The target is a halobacterial output domain-containing protein from Halobacteria.

Target sequence: MATKRMGTSERIVRTVATEADSDPVELPPLYDAIDPDALDALVDRMSNGTVSFAYAGYEVTVRSDESIDLDERSMDGSASEVAVSGD

Starting nanobody, numbered sequentially along the chain: EVQLQESGGGLVQAGGSLRLSCAASGSIGEIDRMGWYRQAPGKQREVVAVISSNGGPIYVDSVKGRFTISRDNAKNTVYLQMNSLKPEDTAVYYCNVKNYDTEEPEEWGKGTLVTVSS

The predicted pose of the binder on its target:
Amino acid sequence: MATKRMGTSERIVRTVATEADSDPVELPPLYDAIDPDALDALVDRMSNGTVSFAYAGYEVTVRSDESIDLDERSMDGSASEVAVSGD
Amino acid sequence: EVQLQESGGGLVQAGGSLRLSCAASGSIGEIDRMGWYRQAPGKQREVVAVISSNGGPIYVDSVKGRFTISRDNAKNTVYLQMNSLKPEDTAVYYCNVKNYDTEEPEEWGKGTLVTVSS
């Protein structure tokens, strides 16, 4: 078995929960926003660049170094912040 | 065992399109996820897109909006439609499959060359 690290999808849920000051179990299921197994597989193989998606009111960006950035949606409109690709 | 056959590579001008396909044959079992990867000369192989058995595609941001991954489960075939191609898309493209049976290793194709001229 490879090293025991928290998977990217689990880290995303925890990061969003911390930012939202919420218990992780109270967040929407991640699989409603993105396939978590496919996401984990993709990020595990990402040598550079980013993958981005909307989840729980945030634009989530995952980078190749496994860092996770969140950008909160505007309260006054439908505009969203999308993280820039890190190519 | 499992055999993967890629096709559809070639030389194309920037702004053009190509469609890659990869059929899995042999003693396949049930395929869980399929994906496309690429390797430019002198660089590490990198993921391009992954699609699960549920049909949920995921892309790296650098190709999102330009590339579409899809699969035909009846044919055990994965496709990559590549539009608005750029010279930086030049690479050998590999398909990859992973079986639901965790004892089976993931399988890689032999690769198909895509060259995008400016």
């Amino acid at each position: 078995m490879a090293t025991k690290r928290m998977g990217t999808s689990e880290r995303i849920v925890r990061t969003v929960a911390t930012e939202a000051d919420s218990d992780p179990v109270e967040l929407p299921p991640l699989y409603d926003a993105i396939d978590p197994d496919a996401l984990d597989a993709l990020v595990d193989r990402m040598s550079n660049g980013t993958v981005s998606f909307a989840y729980a009111g945030y634009e989530v960006t995952v980078r190749s170094d496994e860092s996770i950035d969140l950008d909160e949606r505007s309260m006054d409109g439908s505009a969203s912040e999308v993280a820039v690709s890190g190519d | 065992e499992v055999q993967l056959q890629e096709s559809g590579g070639g030389l194309v001008q920037a702004g053009g399109s190509l469609r890659l396909s990869c059929a899995a044959s042999g003693s396949i079992g049930e395929i869980d996820r399929m994906g496309w990867y690429r390797q430019a000369p002198g660089k590490q192989r990198e993921v391009v897109a992954v699609i699960s058995s549920n049909g949920g595609p995921i892309y790296v941001d650098s190709v999102k909006g330009r590339f579409t991954i899809s699969r035909d489960n009846a044919k055990n075939t994965v496709y990559l439609q590549m539009n608005s191609l750029k010279p930086e898309d030049t690479a050998v493209y590999y398909c990859n499959v992973k079986n639901y049976d965790t004892e089976e290793p993931e399988e890689w194709g032999k690769g198909t060359l895509v060259t995008v001229s400016s």

All structures and effects on binding described here are computed predictions, not measurements.

Step 1 makes Arg33Glu + Ile58Arg + Tyr59Phe in the starting nanobody, which serves as the template, and predicted binding is greatly reduced. In the template, Ile58 of CDR2 rests on the target's Ile34, Ala38, Leu39 and Leu42. Arg33 of CDR1 lies against target Ala41, near the like charge of Arg45, and Tyr59 only grazes target Leu42 and Val51. The variant has no reliable placement. Putting a charge on the hydrophobic patch under position 58 is a plausible cause, though the swaps cannot be separated.

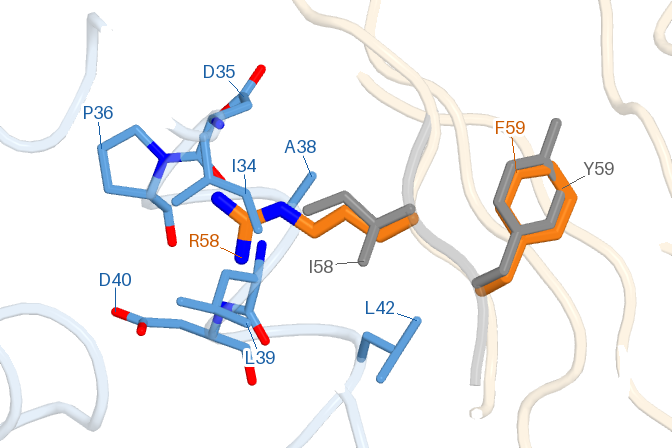
Ile58Arg and Tyr59Phe laid onto the template's pose near target Ile34, Ala38, Leu39 and Leu42, with old side chains in gray, new ones in orange and target residues in blue. Only one of the repeated predictions is pictured each time, with dashes for its possible hydrogen bonds; some don't hold up in repeat predictions, and the text doesn't count them.

Step 2, Ile58Phe, is predicted to destabilize the complex severely. The side chain stays hydrophobic, yet the variant finds no dependable position on the target. This suggests that shape matters too: the space that the target's Ile34, Ala38, Leu39 and Leu42 leave for a branched aliphatic group may not admit a rigid ring.

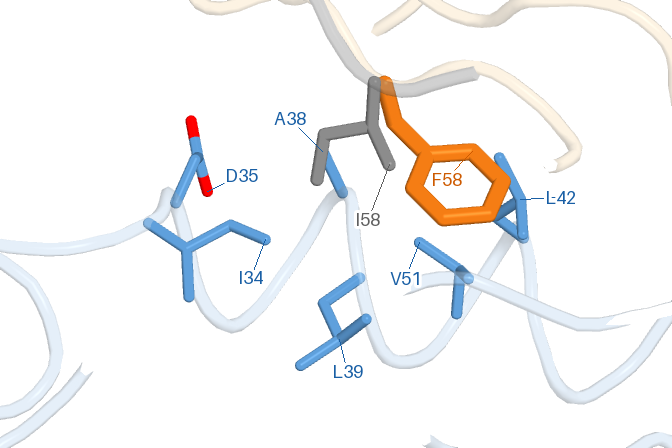
Ile58Phe laid onto the template's pose, with target Ile34, Ala38, Leu39 and Leu42.

With Tyr100Ser in step 3, predicted binding is essentially unchanged. Neither the tyrosine nor the serine at this CDR3 position keeps a steady contact with the target, so removing the ring appears to cost nothing in this template. The swap is not carried forward.

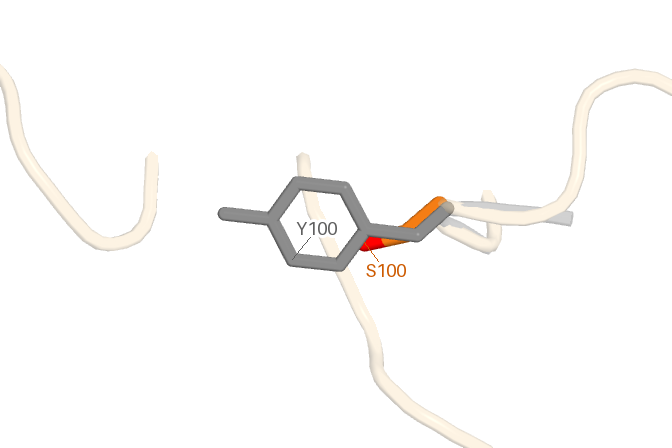
Tyr100Ser, with the template laid onto the new pose and no target residue close enough to be drawn.

Step 4 combines Ser52Thr + Gly56Phe + Asn96Gln, and predicted binding is sharply reduced. In the template's CDR2, Ser52 hydrogen-bonds to target Asp35 and Gly56 just brushes target Ala38, while Asn96 in CDR3 has no lasting contact. The variant's binding mode is uncertain. Threonine retains a hydroxyl, whereas phenylalanine adds a large ring where there was no side chain, so position 56 is a reasonable but unproven suspect.

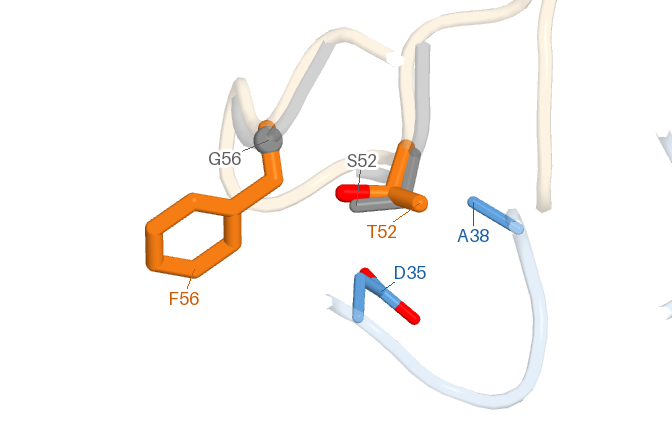
Gly56Phe and Ser52Thr laid onto the template's pose, beside target Asp35 and Ala38.

Ser52Leu, in step 5, is predicted to destabilize the complex strongly. Leucine cannot donate the side-chain hydrogen bond that serine makes to target Asp35, and it brings a larger, nonpolar group up to that carboxylate. Either could explain why the nanobody no longer settles into a clear position.

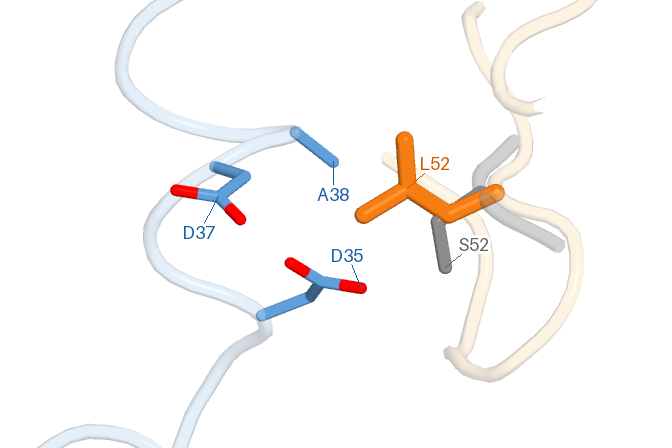
Ser52Leu laid onto the template's pose, near target Asp35, Asp37 and Ala38.

For step 6, Arg33Trp + Gly56Ala + Glu106Leu, predicted binding is reduced. Tryptophan removes the positive charge near target Arg45, but leucine gives up the salt bridge that Glu106 in CDR3 makes with the same arginine. Alanine adds a methyl group close to target Ala38. The modelled arrangement is too uncertain to show which change matters.

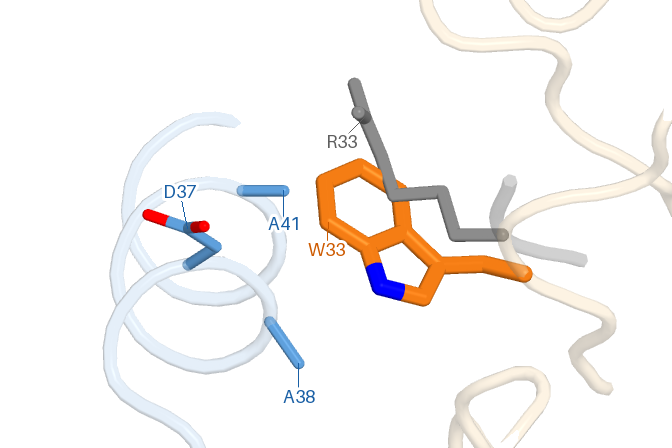
Arg33Trp with target Asp37, Ala38 and Ala41.

Step 7 introduces Arg33Phe + Ile58Ala + Glu103Pro and is predicted to destabilize the complex. Alanine is probably too short to cover the hydrophobic patch around target Leu39 and Leu42 as Ile58 does. Phenylalanine replaces the arginine beside target Ala41, and proline constrains CDR3 at a position with no steady contact. No trustworthy pose emerges, so the effect of each swap remains open.

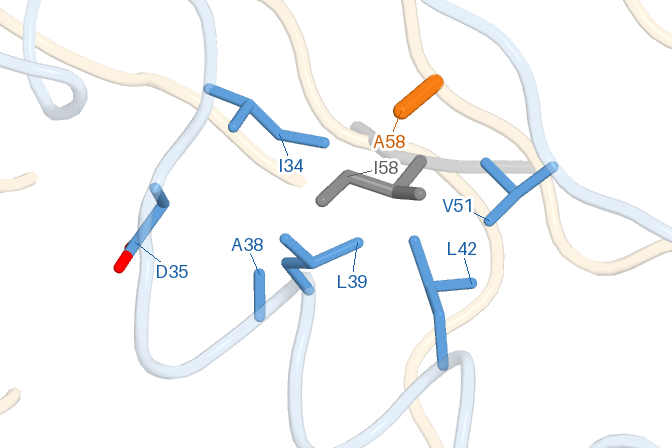
Ile58Ala with target Ile34, Ala38, Leu39 and Leu42.

Arg33Trp + Ser52Asn + Glu106Leu make up step 8, where predicted binding is heavily reduced and the nanobody's placement is again unresolved. The set shares two swaps with step 6, including the one that removes the salt bridge to target Arg45, and falls further below the template. Asparagine can donate hydrogen bonds, but its longer amide may not meet target Asp35 as the serine hydroxyl does. That remains an inference, since the two variants also differ at position 56.

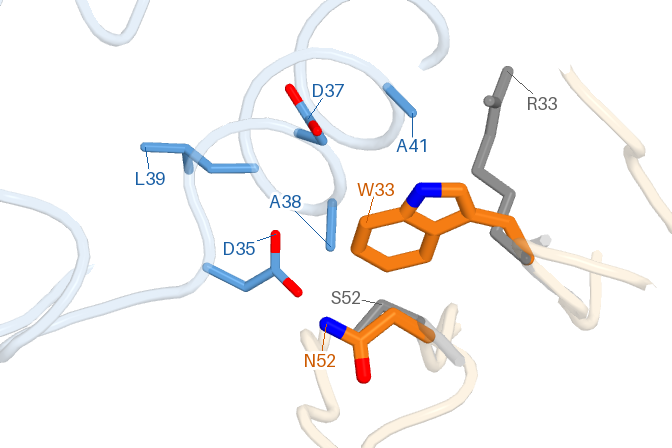
Arg33Trp and Ser52Asn laid onto the template's pose, with target Asp35, Asp37, Ala38 and Ala41.

In step 9, Val50Ala leaves predicted binding much reduced. The nanobody's Val50, in CDR2, sits against Ala38 and Leu42 on the target helix, next to the patch covered by Ile58. Losing just two methyl groups is enough to leave the pose in doubt, which suggests that close nonpolar packing here is central to the interface.

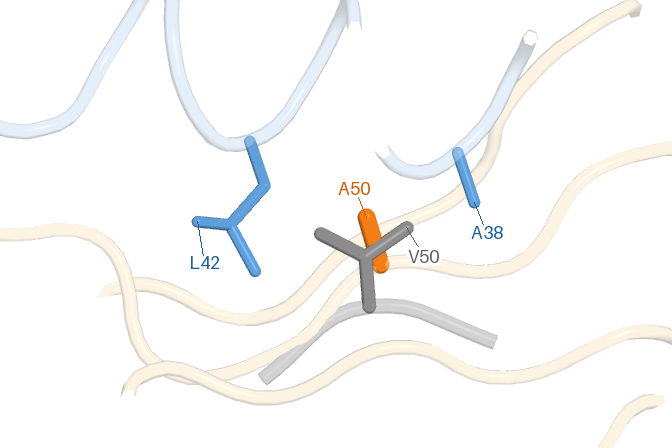
Val50Ala with target Ala38 and Leu42.

Step 10, Gly56Arg + Ile58Gln + Glu106Asp, is predicted to destabilize the complex by a wide margin. Glutamine brings a polar amide to the hydrophobic patch under position 58, arginine adds bulk near target Ala38, and aspartate keeps the charge at 106 with less reach toward target Arg45. Any of these could contribute, and the variant has no well-defined interface to tell them apart.

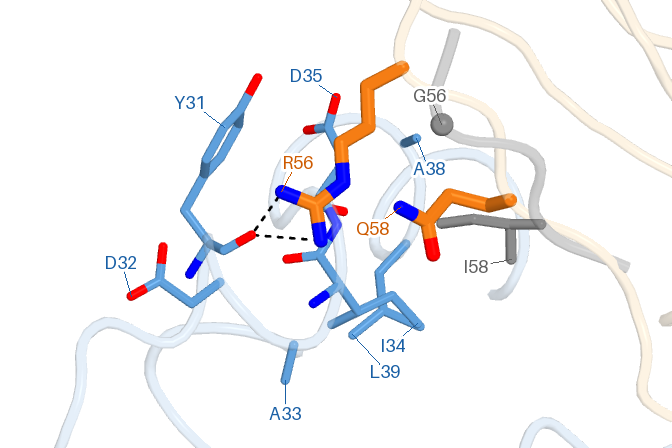
Ile58Gln and Gly56Arg near target Tyr31, Ile34, Asp35, Ala38 and Leu39.

Step 11 tests Asn54Tyr, and predicted binding is about the same. Asn54 of CDR2 makes only glancing contact with target Asp35, and the tyrosine skims Asp35 and Asp37 just as lightly. The position seems to lie at the rim, where a ring fits without adding much. The template keeps its asparagine.

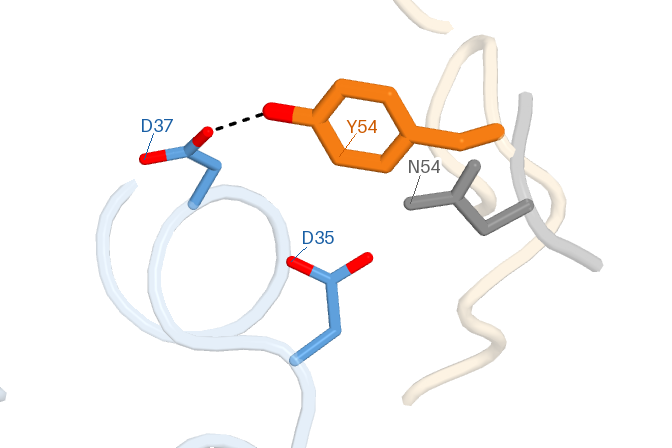
Asn54Tyr beside target Asp35 and Asp37.

With Ser52Asp + Tyr59His + Asn96Thr in step 12, predicted binding is greatly reduced. Aspartate replaces the hydrogen-bond donor facing target Asp35 with a like charge, and the variant cannot be placed with confidence. Repulsion is the likeliest explanation, since the nanobody's Tyr59 and Asn96 have little or no contact to lose, though neither is tested alone.

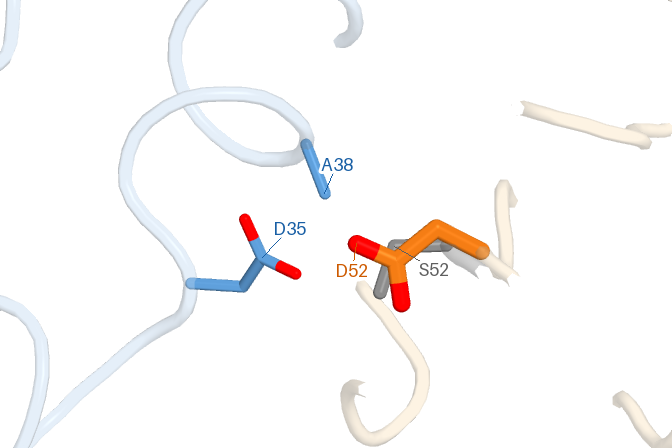
Ser52Asp laid onto the template's pose, near target Asp35 and Ala38.

Pro105Asp, in step 13, leaves predicted binding effectively unchanged. This CDR3 position has no consistent target contact with either side chain. Although the aspartate is next in sequence to the nanobody's Glu106, it finds no charged partner of its own, and the swap is not kept.

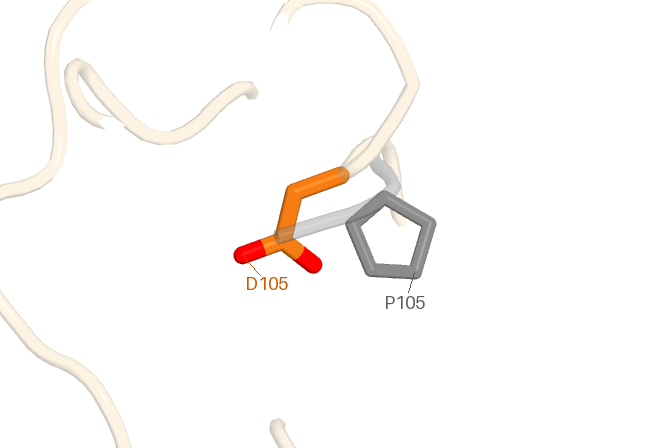
Pro105Asp, with no target residue near enough to be drawn.

Step 14 makes Glu30Arg + Ser52Thr + Ile58Val, and predicted binding is greatly improved. Thr52 keeps the hydrogen bond to target Asp35 and now also leans on Asp37 and Ala38, plausibly through its extra methyl group. Val58 is smaller than isoleucine but still meets target Ile34, Ala38, Leu39 and Leu42. Position 30 in CDR1 makes no steady contact before or after, although arginine could suit this acidic target at long range. The nanobody's Val60 loses touch with target Met46.

No single swap can take the credit, but Thr52 is evidently compatible with a good predicted interface, which points toward its companions as the trouble in step 4. This variant becomes the template.

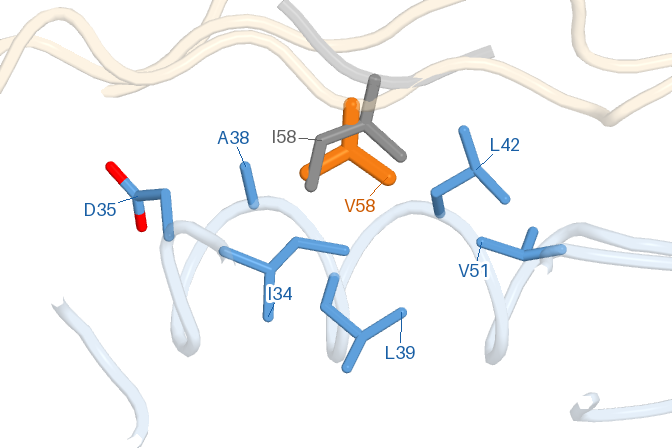
Ile58Val with target Ile34, Ala38, Leu39 and Leu42.

Step 15 adds Lys98Trp, which is predicted to stabilize the complex. Lys98 in CDR3 has no stable contact, whereas the tryptophan lies against target Arg45. An indole is a good partner for arginine's flat, positively charged end, which may explain the gain. The surrounding contacts shift as well: the nanobody's Glu104 takes over the salt bridge to Arg45 from Glu106, its Tyr37 loses contact with that arginine, and its Val60 returns to target Met46. Trp98 joins the template.

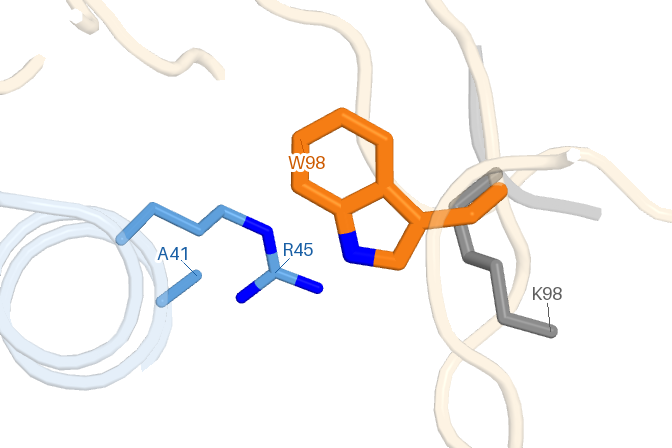
Lys98Trp with target Ala41 and Arg45.

For Met34Ala in step 16, predicted binding is unchanged overall. Neither residue at this CDR1 position holds a contact with the target. The nanobody's Tyr37 touches target Arg45 again, with no evident benefit, and the template keeps Met34.

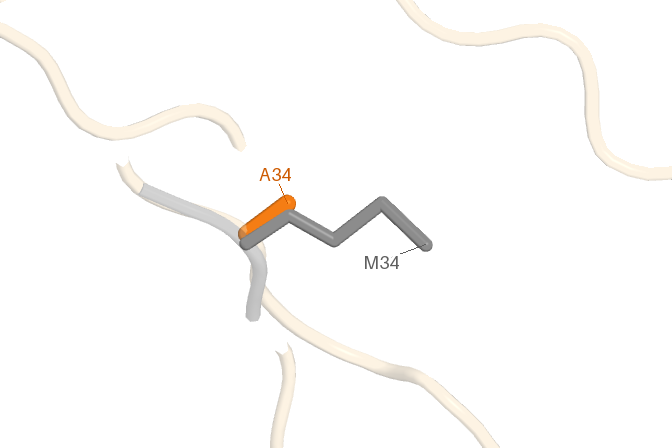
Met34Ala, with no target residue within drawing range.

In step 17, Arg33Phe gives improved predicted binding. The arginine rests on target Ala41 alone, while the phenylalanine covers both Ala41 and Asp37, and the nanobody's Tyr100 also comes into contact with Asp37. A flat, uncharged ring probably suits this stretch of helix, where the small alanine leaves nonpolar surface open. The same swap is part of the loss in step 7, but there it comes with Ile58Ala + Glu103Pro on an earlier template. Here it is kept.

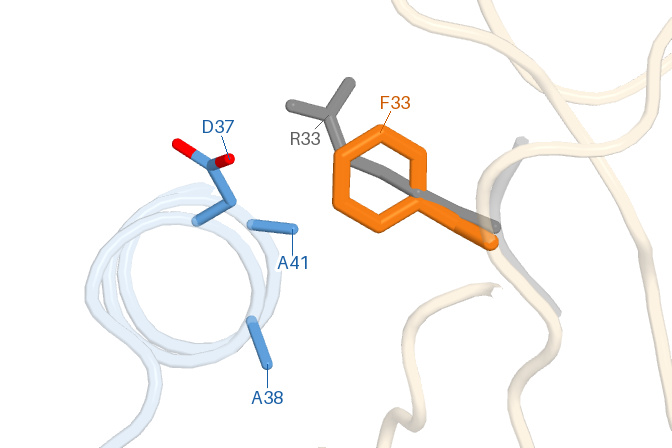
Arg33Phe with target Asp37, Ala38 and Ala41.

The best design overall carries Glu30Arg + Arg33Phe + Ser52Thr + Ile58Val + Lys98Trp. Its predicted binding is greatly improved over the start, and its interface is modelled with confidence.

Final nanobody: EVQLQESGGGLVQAGGSLRLSCAASGSIGRIDFMGWYRQAPGKQREVVAVITSNGGPVYVDSVKGRFTISRDNAKNTVYLQMNSLKPEDTAVYYCNVWNYDTEEPEEWGKGTLVTVSS

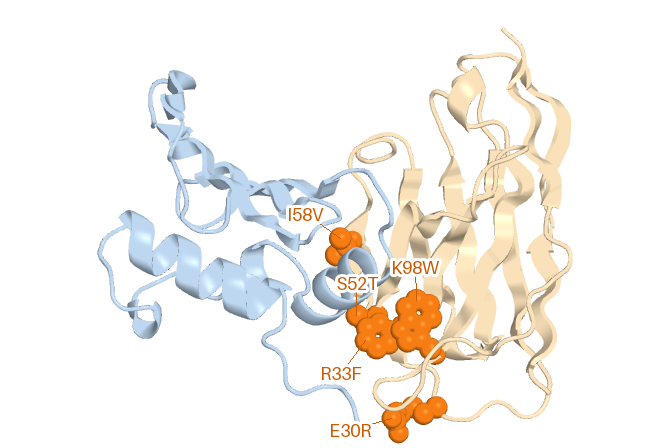
The final complex, with the target in pale blue, the nanobody in pale orange and the side chains that differ from the start as orange spheres.

The predictions favor a binder that covers the target's Ile34, Ala38, Leu39 and Leu42 with compact, branched aliphatic side chains. In this nanobody that means valine at 50 and valine or isoleucine at 58. Alanine at 50 and phenylalanine at 58 each sharply reduce predicted binding, and arginine, glutamine and alanine at 58 appear only in variants that fare worse. At 52, a small hydroxyl-bearing side chain is favored as the partner for target Asp35, with threonine in the best design. Leucine is disfavored there, as are the combinations containing asparagine or aspartate. Glycine is the safest choice at 56, although its replacements are never tested alone.

Further along the target helix, the predictions favor aromatic side chains: Phe33 over target Asp37 and Ala41, and Trp98 against target Arg45. In the final model, the nanobody's Glu103 and Glu104 form salt bridges with that arginine. Its Tyr100, dispensable at the start, hydrogen-bonds to target Asp37, so a position's role can change as the template does.

The framework supplies the rest. The nanobody's Val47 and Val60 lie against target Leu42 and Met46, its Asp61 hydrogen-bonds to Thr50 and Ser52 on the target strand, and its Lys64 bonds to the backbone of that same serine. No step varies these residues, so the case for keeping them rests on their modelled contacts alone.